Researcher: The surface this binder covers, on a MoaD family protein from Methanomicrobiales, is a largely hydrophobic patch of strands and loops, edged by basic residues and running into the C-terminal tail.

The target is: MMITIRAFARFREILGSETTGEVPEGTTLAALIEEIARKNPKMKASLYDDDGTMRRYIILMQNKKRVNHSEVESIILNDGDEIALYPPVAGG

The starting minibinder is: SHNFSKRELRAGERIARALIKFAKDPNITPEKAAEILAKRVAKTGIDVNVALELIIMYATKLEKKYLRTKAEYDKAQEILGPLLELALAIASQ

Co-folded model of the target and the binder:
């Protein structure tokens, strides 16, 4: 199934503004974000603390709706989903 | 790599400054601040993704200069989430 990833500000500089890619059916939002981090060490450092938890103020959108970090493992992606990544305004 | 017009830059900076002011204001909730800012984004007539990009860029710079406490940092982030969601929702109408 096809997923669109949009990235903003410093995430855009790392990933580009928009990337479309194919993922297996049944892929979770958590698995997508983990794959982004696996492919790009700068994104890994930006998305996750040293203990492997997602940094608190990362903002995630699914189809323009905000997603809580606690939900990422339970959300199964749909074909055509748009996932947006926004960095915090405070560096940390 | 991205060229912004002077109008876009000024609008993004103005809204980011308001976000920082609200982050320091104990009398406004993050949700109310986000509502005000999202309506201002809509009134600019600028493409919403361009405006939000500039707001995040300017707010990140202004945060380093003007936000000093954990509460102020937390409030700025608590405003940003609802701001993004509301601005995108308005643009979709």
């Amino acid at each position: 199934m096809m997923i669109t990833i949009r990235a903003f500000a410093r995430f855009r500089e790392i990933l580009g503004s928009e990337t479309t890619g194919e993922v297996p059916e049944g892929t979770t939002l958590a698995a997508l974000i983990e794959e982004i981090a696996r492919k790009n060490p700068k994104m890994k450092a930006s998305l996750y603390d040293d203990d492997g938890t997602m940094r608190r103020y990362i903002i995630l959108m699914q189809n323009k709706k905000r997603v809580n970090h606690s939900e990422v493992e339970s959300i199964i992606l749909n074909d055509g989903d748009e996932i947006a990544l926004y960095p915090p305004v405070a560096g940390g | 790599s991205h060229n912004f017009s002077k109008r876009e830059l000024r609008a993004g900076e103005r809204i980011a400054r308001a976000l920082i002011k609200f982050a320091k204001d104990p009398n406004i909730t993050p949700e109310k601040a986000a509502e005000i800012l999202a309506k201002r984004v809509a009134k600019t007539g600028i493409d919403v993704n361009v405006a939000l990009e500039l707001i995040i860029m300017y707010a990140t710079k202004l945060e380093k200069k003007y936000l000093r406490t954990k509460a102020e940092y937390d409030k700025a982030q608590e405003i940003l989430g609802p701001l993004l969601e509301l601005a995108l929702a308005i643009a979709s109408q």

Modeller: Binder helix 3 lies against target Phe8, Ala9 and Arg12, helix 4 covers target Tyr57, Ile59 and Met61, and both meet the tail at Val89 and Ala90. Every structure and binding change here is computed rather than measured.

Researcher: Does the binder swap Q77N affect binding?

Modeller: It seems to: predicted binding improves greatly, making this the running best. On helix 4, Gln77 rests against target Tyr57 and Pro88 and hydrogen-bonds to the Val89 backbone. Asn77 keeps all that and adds a bond to the Ala90 backbone. The shorter amide probably fits the tail better, although binder Thr60 loses its bond there.

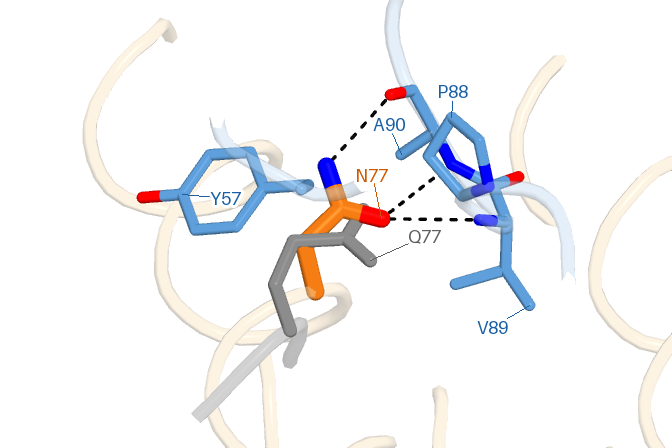
Q77N, with the old side chain gray, the new one orange, and target Tyr57, Pro88, Val89 and Ala90 blue. Dashes in these pictures mark polar contacts in a single prediction; the text counts only contacts that most of the models share.

Researcher: Is binding enhanced by E85F+L88D?

Modeller: No, it is predicted to fall sharply. On helix 4, Glu85 touches target Arg66 and Leu88 touches target Met61. Removing an acid beside arginine and adding one beside methionine could both hurt, but the candidate cannot be placed reliably.

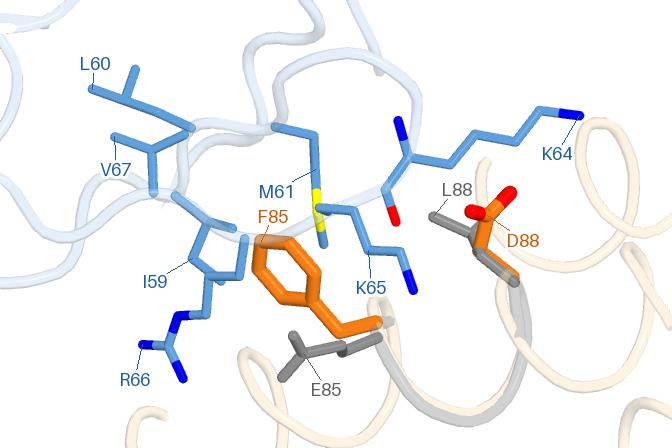
E85F+L88D laid onto the earlier pose, near target Met61, Lys64 and Arg66.

Researcher: Your call on A59M+D74F: keep, cut or indifferent?

Modeller: Cut; modelled binding worsens. Met59, on helix 3, meets target Val89 as alanine does. Phe74, on helix 4, still leans on target Tyr57 but cannot make aspartate's hydrogen bond to it, which may contribute.

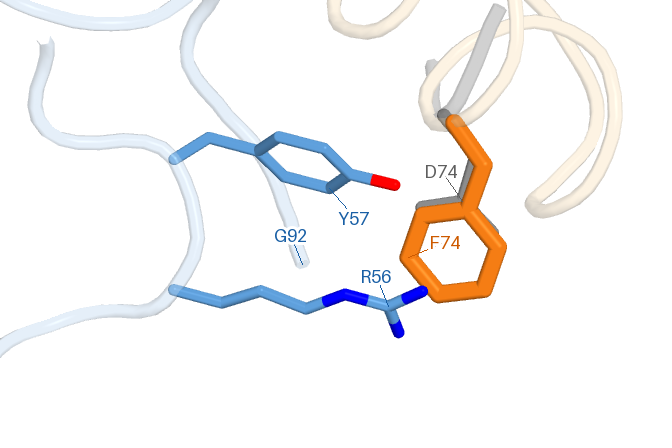
D74F beside target Arg56 and Tyr57.

Researcher: Is I56Y+E85Y favourable or unfavourable?

Modeller: Strongly unfavourable, as predicted. Tyr56, on helix 3, retains isoleucine's contacts with target Ala9, Tyr86, Pro87 and Val89 and adds a bond to the Pro87 backbone. However, binder Tyr85 only grazes target Arg66, and binder Met57 leaves target Ala9. Either swap could be responsible.

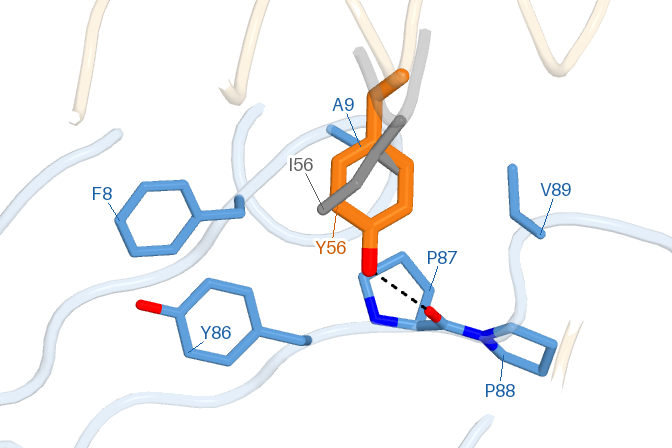
I56Y among target Ala9, Tyr86, Pro87 and Val89.

Researcher: Tell me whether E53F+I56L affects binding.

Modeller: It seems to: computed binding weakens greatly. Glu53, on helix 3, touches target Phe8, bonds to the Ala9 backbone and forms a salt bridge with Arg12. Phenylalanine can make neither polar link, while Leu56 reshapes a neighbouring hydrophobic contact. Without a dependable pose, the cause stays uncertain.

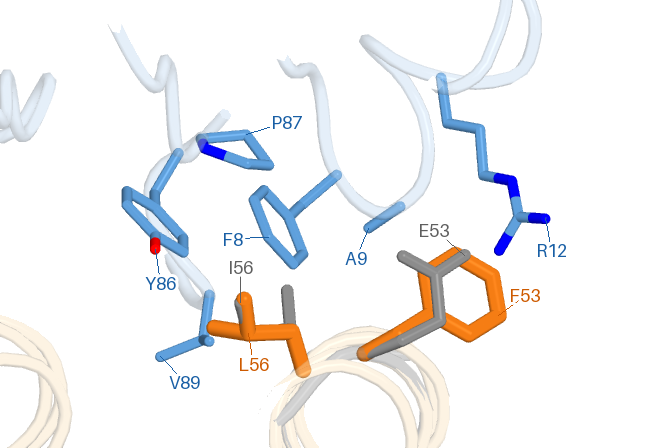
E53F+I56L laid onto the earlier pose, near target Phe8, Ala9, Arg12 and Tyr86.

Researcher: Does H2Q+T60L enhance binding?

Modeller: No, predicted binding is much diminished. His2, in the binder's opening loop, rests on target Arg12, whereas Gln2 finds no lasting partner. On helix 3, Leu60 presses against target Val89, which threonine only brushes. Either the lost contact or crowding at the tail might explain it.

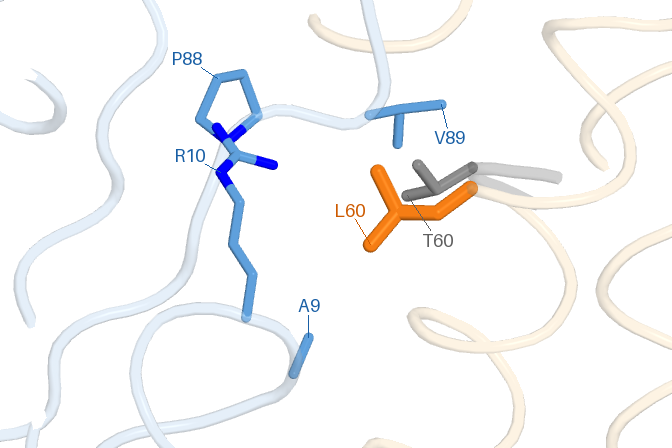
T60L near target Pro88 and Val89.

Researcher: Keep, cut or indifferent on E53K+E63F?

Modeller: Cut; expected binding is far worse. Binder Lys53 loses all of glutamate's contacts, plausibly repelled by target Arg12. Further along helix 3, Phe63 meets target Val89 where Glu63 meets Ala90, and may share the blame.

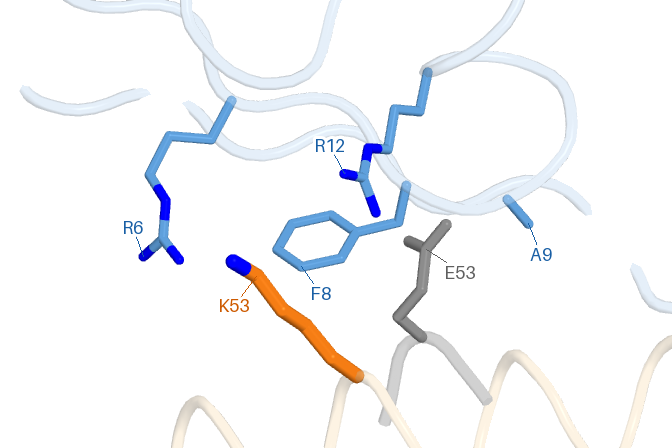
E53K near target Phe8, Ala9 and Arg12.

Researcher: State whether D74N+E78Y is favourable.

Modeller: Unfavourable in the prediction. Both helix 4 positions still hydrogen-bond to target Tyr57, but Tyr78 trades glutamate's salt bridge with target Arg56 for a hydrogen bond. Removing two acids probably lessens attraction to this basic edge.

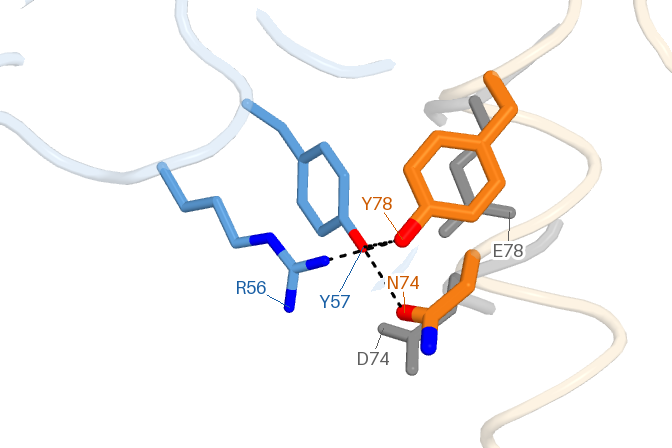
D74N+E78Y beside target Arg56 and Tyr57.

Researcher: Does A59Y+D74M change binding?

Modeller: Apparently: predicted binding weakens sharply, and no trustworthy arrangement emerges. Binder Tyr59 may be too large for alanine's place against target Val89, and Met74 gives up the carboxylate that bonds to target Tyr57.

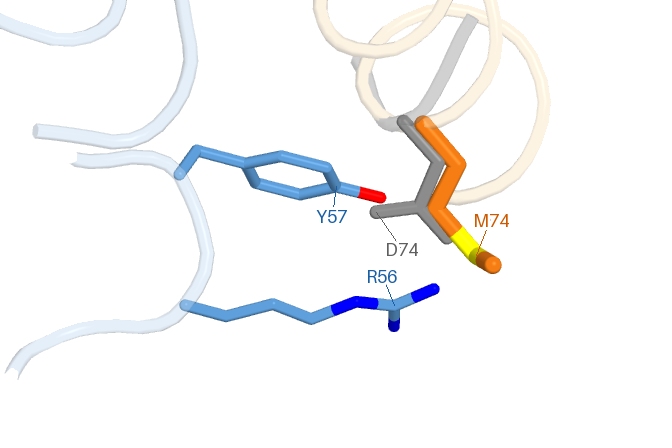
D74M laid onto the earlier pose, beside target Arg56 and Tyr57.

Researcher: Is binding enhanced by L67Y?

Modeller: No, it is essentially unaltered in the model. Leu67, in a binder loop, only skims target Ala90, and Tyr67 has no consistent partner. The position seems peripheral, and contacts gained and lost elsewhere may balance.

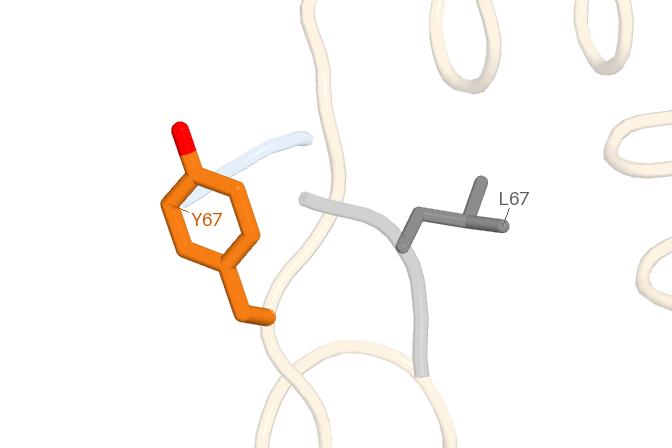
L67Y, with the old binder laid onto the new pose and no target residue close enough to draw.

Researcher: Give me a call on I56T+G81I.

Modeller: Cut; computed binding worsens greatly. Of isoleucine's partners, binder Thr56 retains only target Tyr86. On helix 4, Gly81 lies lightly against target Ile59 and Arg66, while Ile81 reaches target Tyr57. That bulk may shift the binder, since its Glu53 also loses the bond to target Ala9.

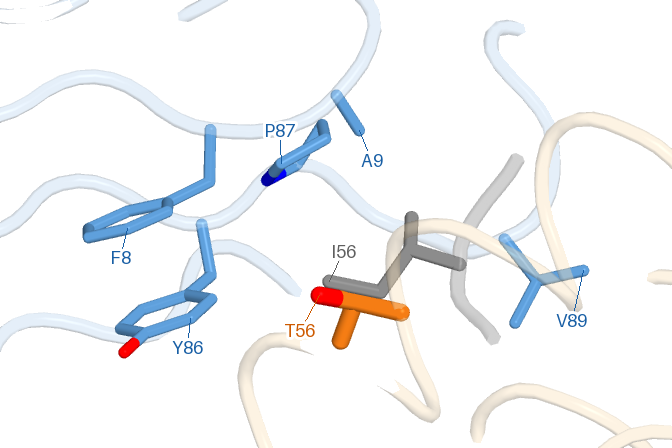
I56T among target Ala9, Tyr86, Pro87 and Val89.

Researcher: Is I56G favourable or unfavourable?

Modeller: Neither; the prediction looks neutral. Isoleucine's packing disappears, but the backbones of binder Gly56 and Leu52 now bond to target Tyr86, perhaps compensating. Losing isoleucine therefore need not be costly, which casts suspicion on Ile81 in the previous candidate.

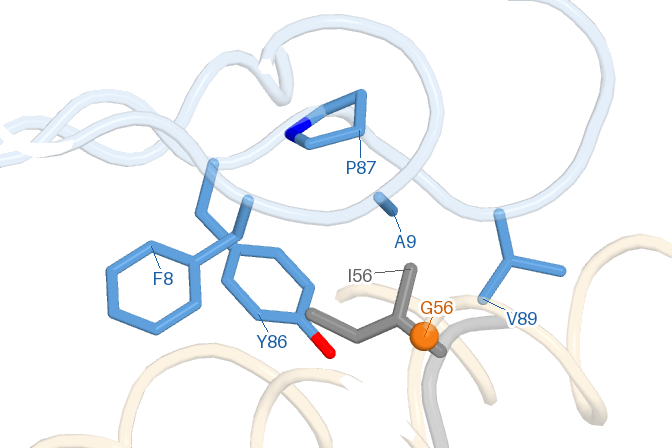
I56G near target Phe8, Ala9 and Tyr86.

Researcher: Tell me whether A76L+G81Y affects binding.

Modeller: It seems to: modelled binding is far weaker. Both small helix 4 residues hardly reach the target, whereas Leu76 meets target Val89 and Tyr81 meets target Tyr57, Ile59 and Arg66. Yet binder Asp74 and Asn77 lose their bonds to target Tyr57 and Ala90, respectively. The added bulk may displace more useful contacts.

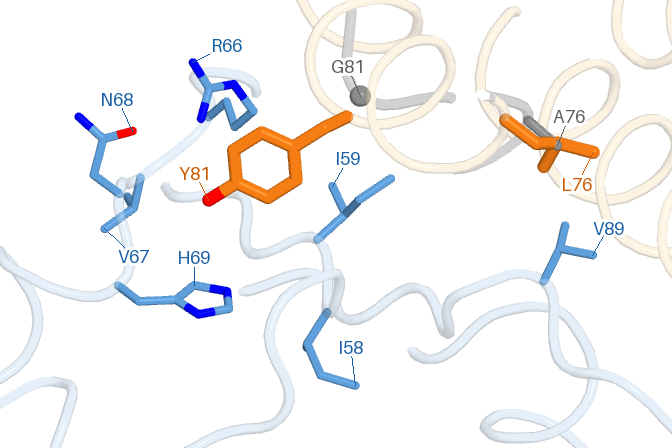
A76L+G81Y near target Ile59, Arg66 and Val89.

Researcher: Does H2Y+E85R enhance binding?

Modeller: No, it is predicted to diminish. Binder Tyr2 preserves histidine's contact with target Arg12, but binder Arg85 loses glutamate's contact with target Arg66. Repulsion between like charges is a plausible reason.

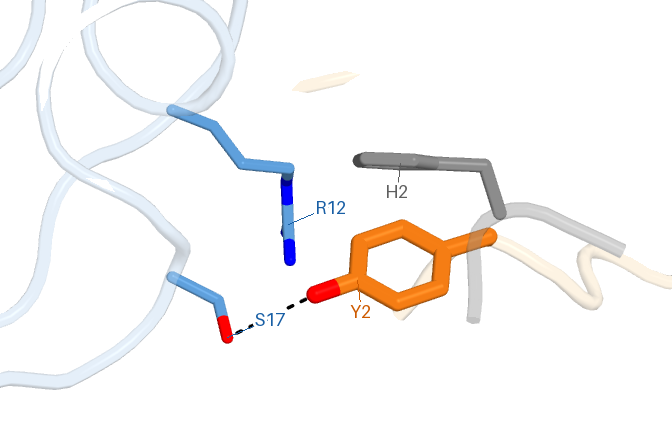
H2Y beside target Arg12 and Ser17.

Researcher: Keep, cut or indifferent on E53N?

Modeller: Cut; predicted binding worsens greatly. Binder Asn53 sustains none of glutamate's contacts with target Phe8, Ala9 and Arg12. This lone swap shows that the position matters, although it changes both charge and reach.

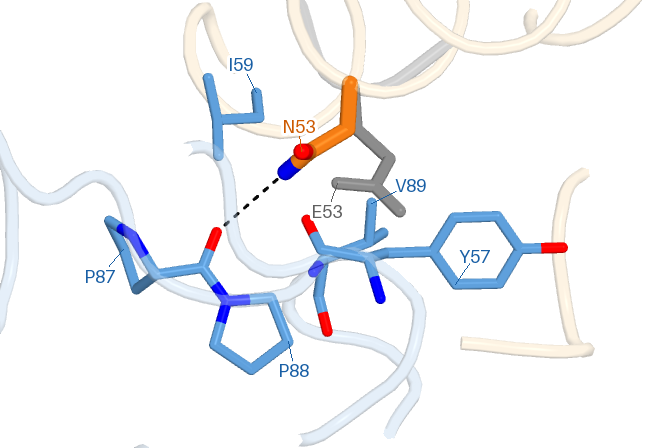
E53N, with the old binder laid onto the new pose and target Tyr57, Ile59 and Pro88 drawn.

Researcher: Is E53D+L88V favourable or unfavourable?

Modeller: Favourable in the model, so both swaps join Q77N in the running best. Binder Asp53 retains the bond to target Ala9 and the salt bridge with Arg12. Binder Val88 keeps leucine's contact with target Met61 and adds Lys64. Aspartate is about asparagine's size, suggesting that charge matters more than reach at 53, but the gain could come from either swap.

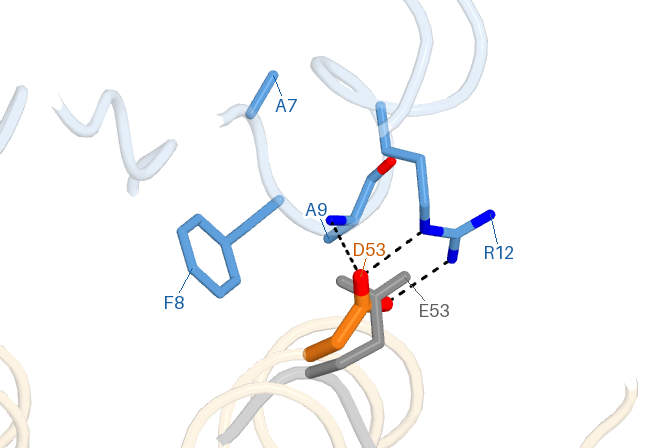
E53D beside target Phe8, Ala9 and Arg12.

Researcher: Does N77S+L84F affect binding?

Modeller: It seems to: expected binding drops steeply. Serine may be too short to reproduce binder Asn77's bonds to the tail, and phenylalanine may overfill the place where helix 4's Leu84 meets target Ile59 and Tyr86. The pose is too uncertain to tell.

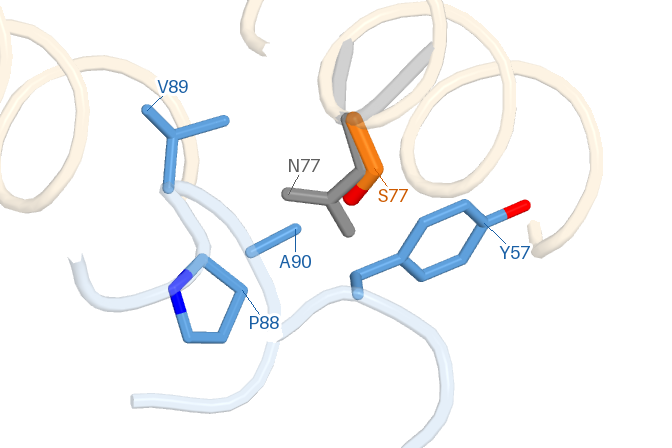
N77S laid onto the earlier pose, near target Tyr57, Pro88, Val89 and Ala90.

Researcher: Is binding enhanced by E63N+L84V?

Modeller: Yes, predicted binding is enhanced, and both swaps enter the running best. Binder Asn63 keeps glutamate's contact with target Ala90 and adds a hydrogen bond to the Val89 backbone. Binder Val84 holds leucine's partners, target Ile59 and Tyr86, and adds Met61. Together they seem to outweigh the lost salt bridge between binder Glu78 and target Arg56.

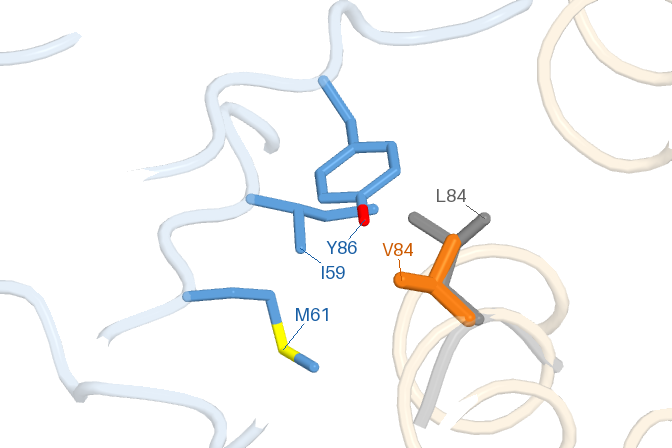
L84V against target Ile59, Met61 and Tyr86.

Researcher: Which candidate is best overall?

Modeller: The one carrying E53D+E63N+Q77N+L84V+L88V, with a confidently modelled interface and far better predicted binding than the start.

Its sequence is: SHNFSKRELRAGERIARALIKFAKDPNITPEKAAEILAKRVAKTGIDVNVALDLIIMYATKLNKKYLRTKAEYDKANEILGPLVELAVAIASQ

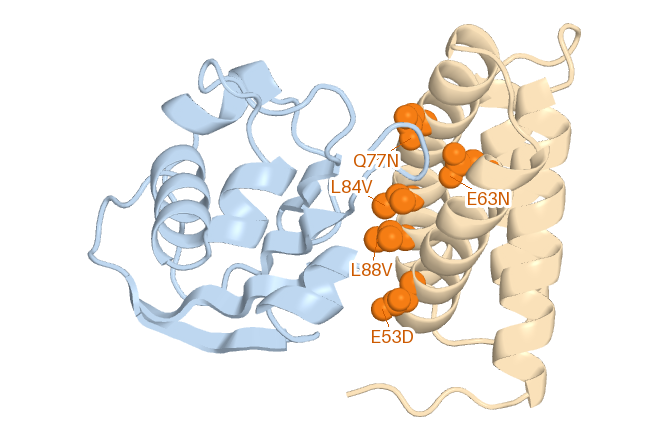
The final complex, with the target pale blue, the binder pale orange and side chains that differ from the start as orange spheres.

Researcher: What does this target want from a binder?

Modeller: The predictions favour short amides that hydrogen-bond to the backbone of the target's tail, most clearly binder Asn77 and possibly Asn63. They also favour an acid at binder position 53, facing target Arg12 and the Ala9 backbone. Compact hydrophobic residues at 84 and 88 suit the strand surface around target Met61, though each valine comes paired with another swap. Acids at 74, 78 and 85, near target Arg56, Tyr57 and Arg66, look worth retaining, again on paired evidence. Position 56 tolerates glycine, and loop position 67 tolerates tyrosine.

They argue against removing the acid at 53 and, less directly, against bulky replacements at 59, 60, 76, 81 and 84. Extra contacts seem a poor trade when they disturb the hydrogen bonds already holding the target.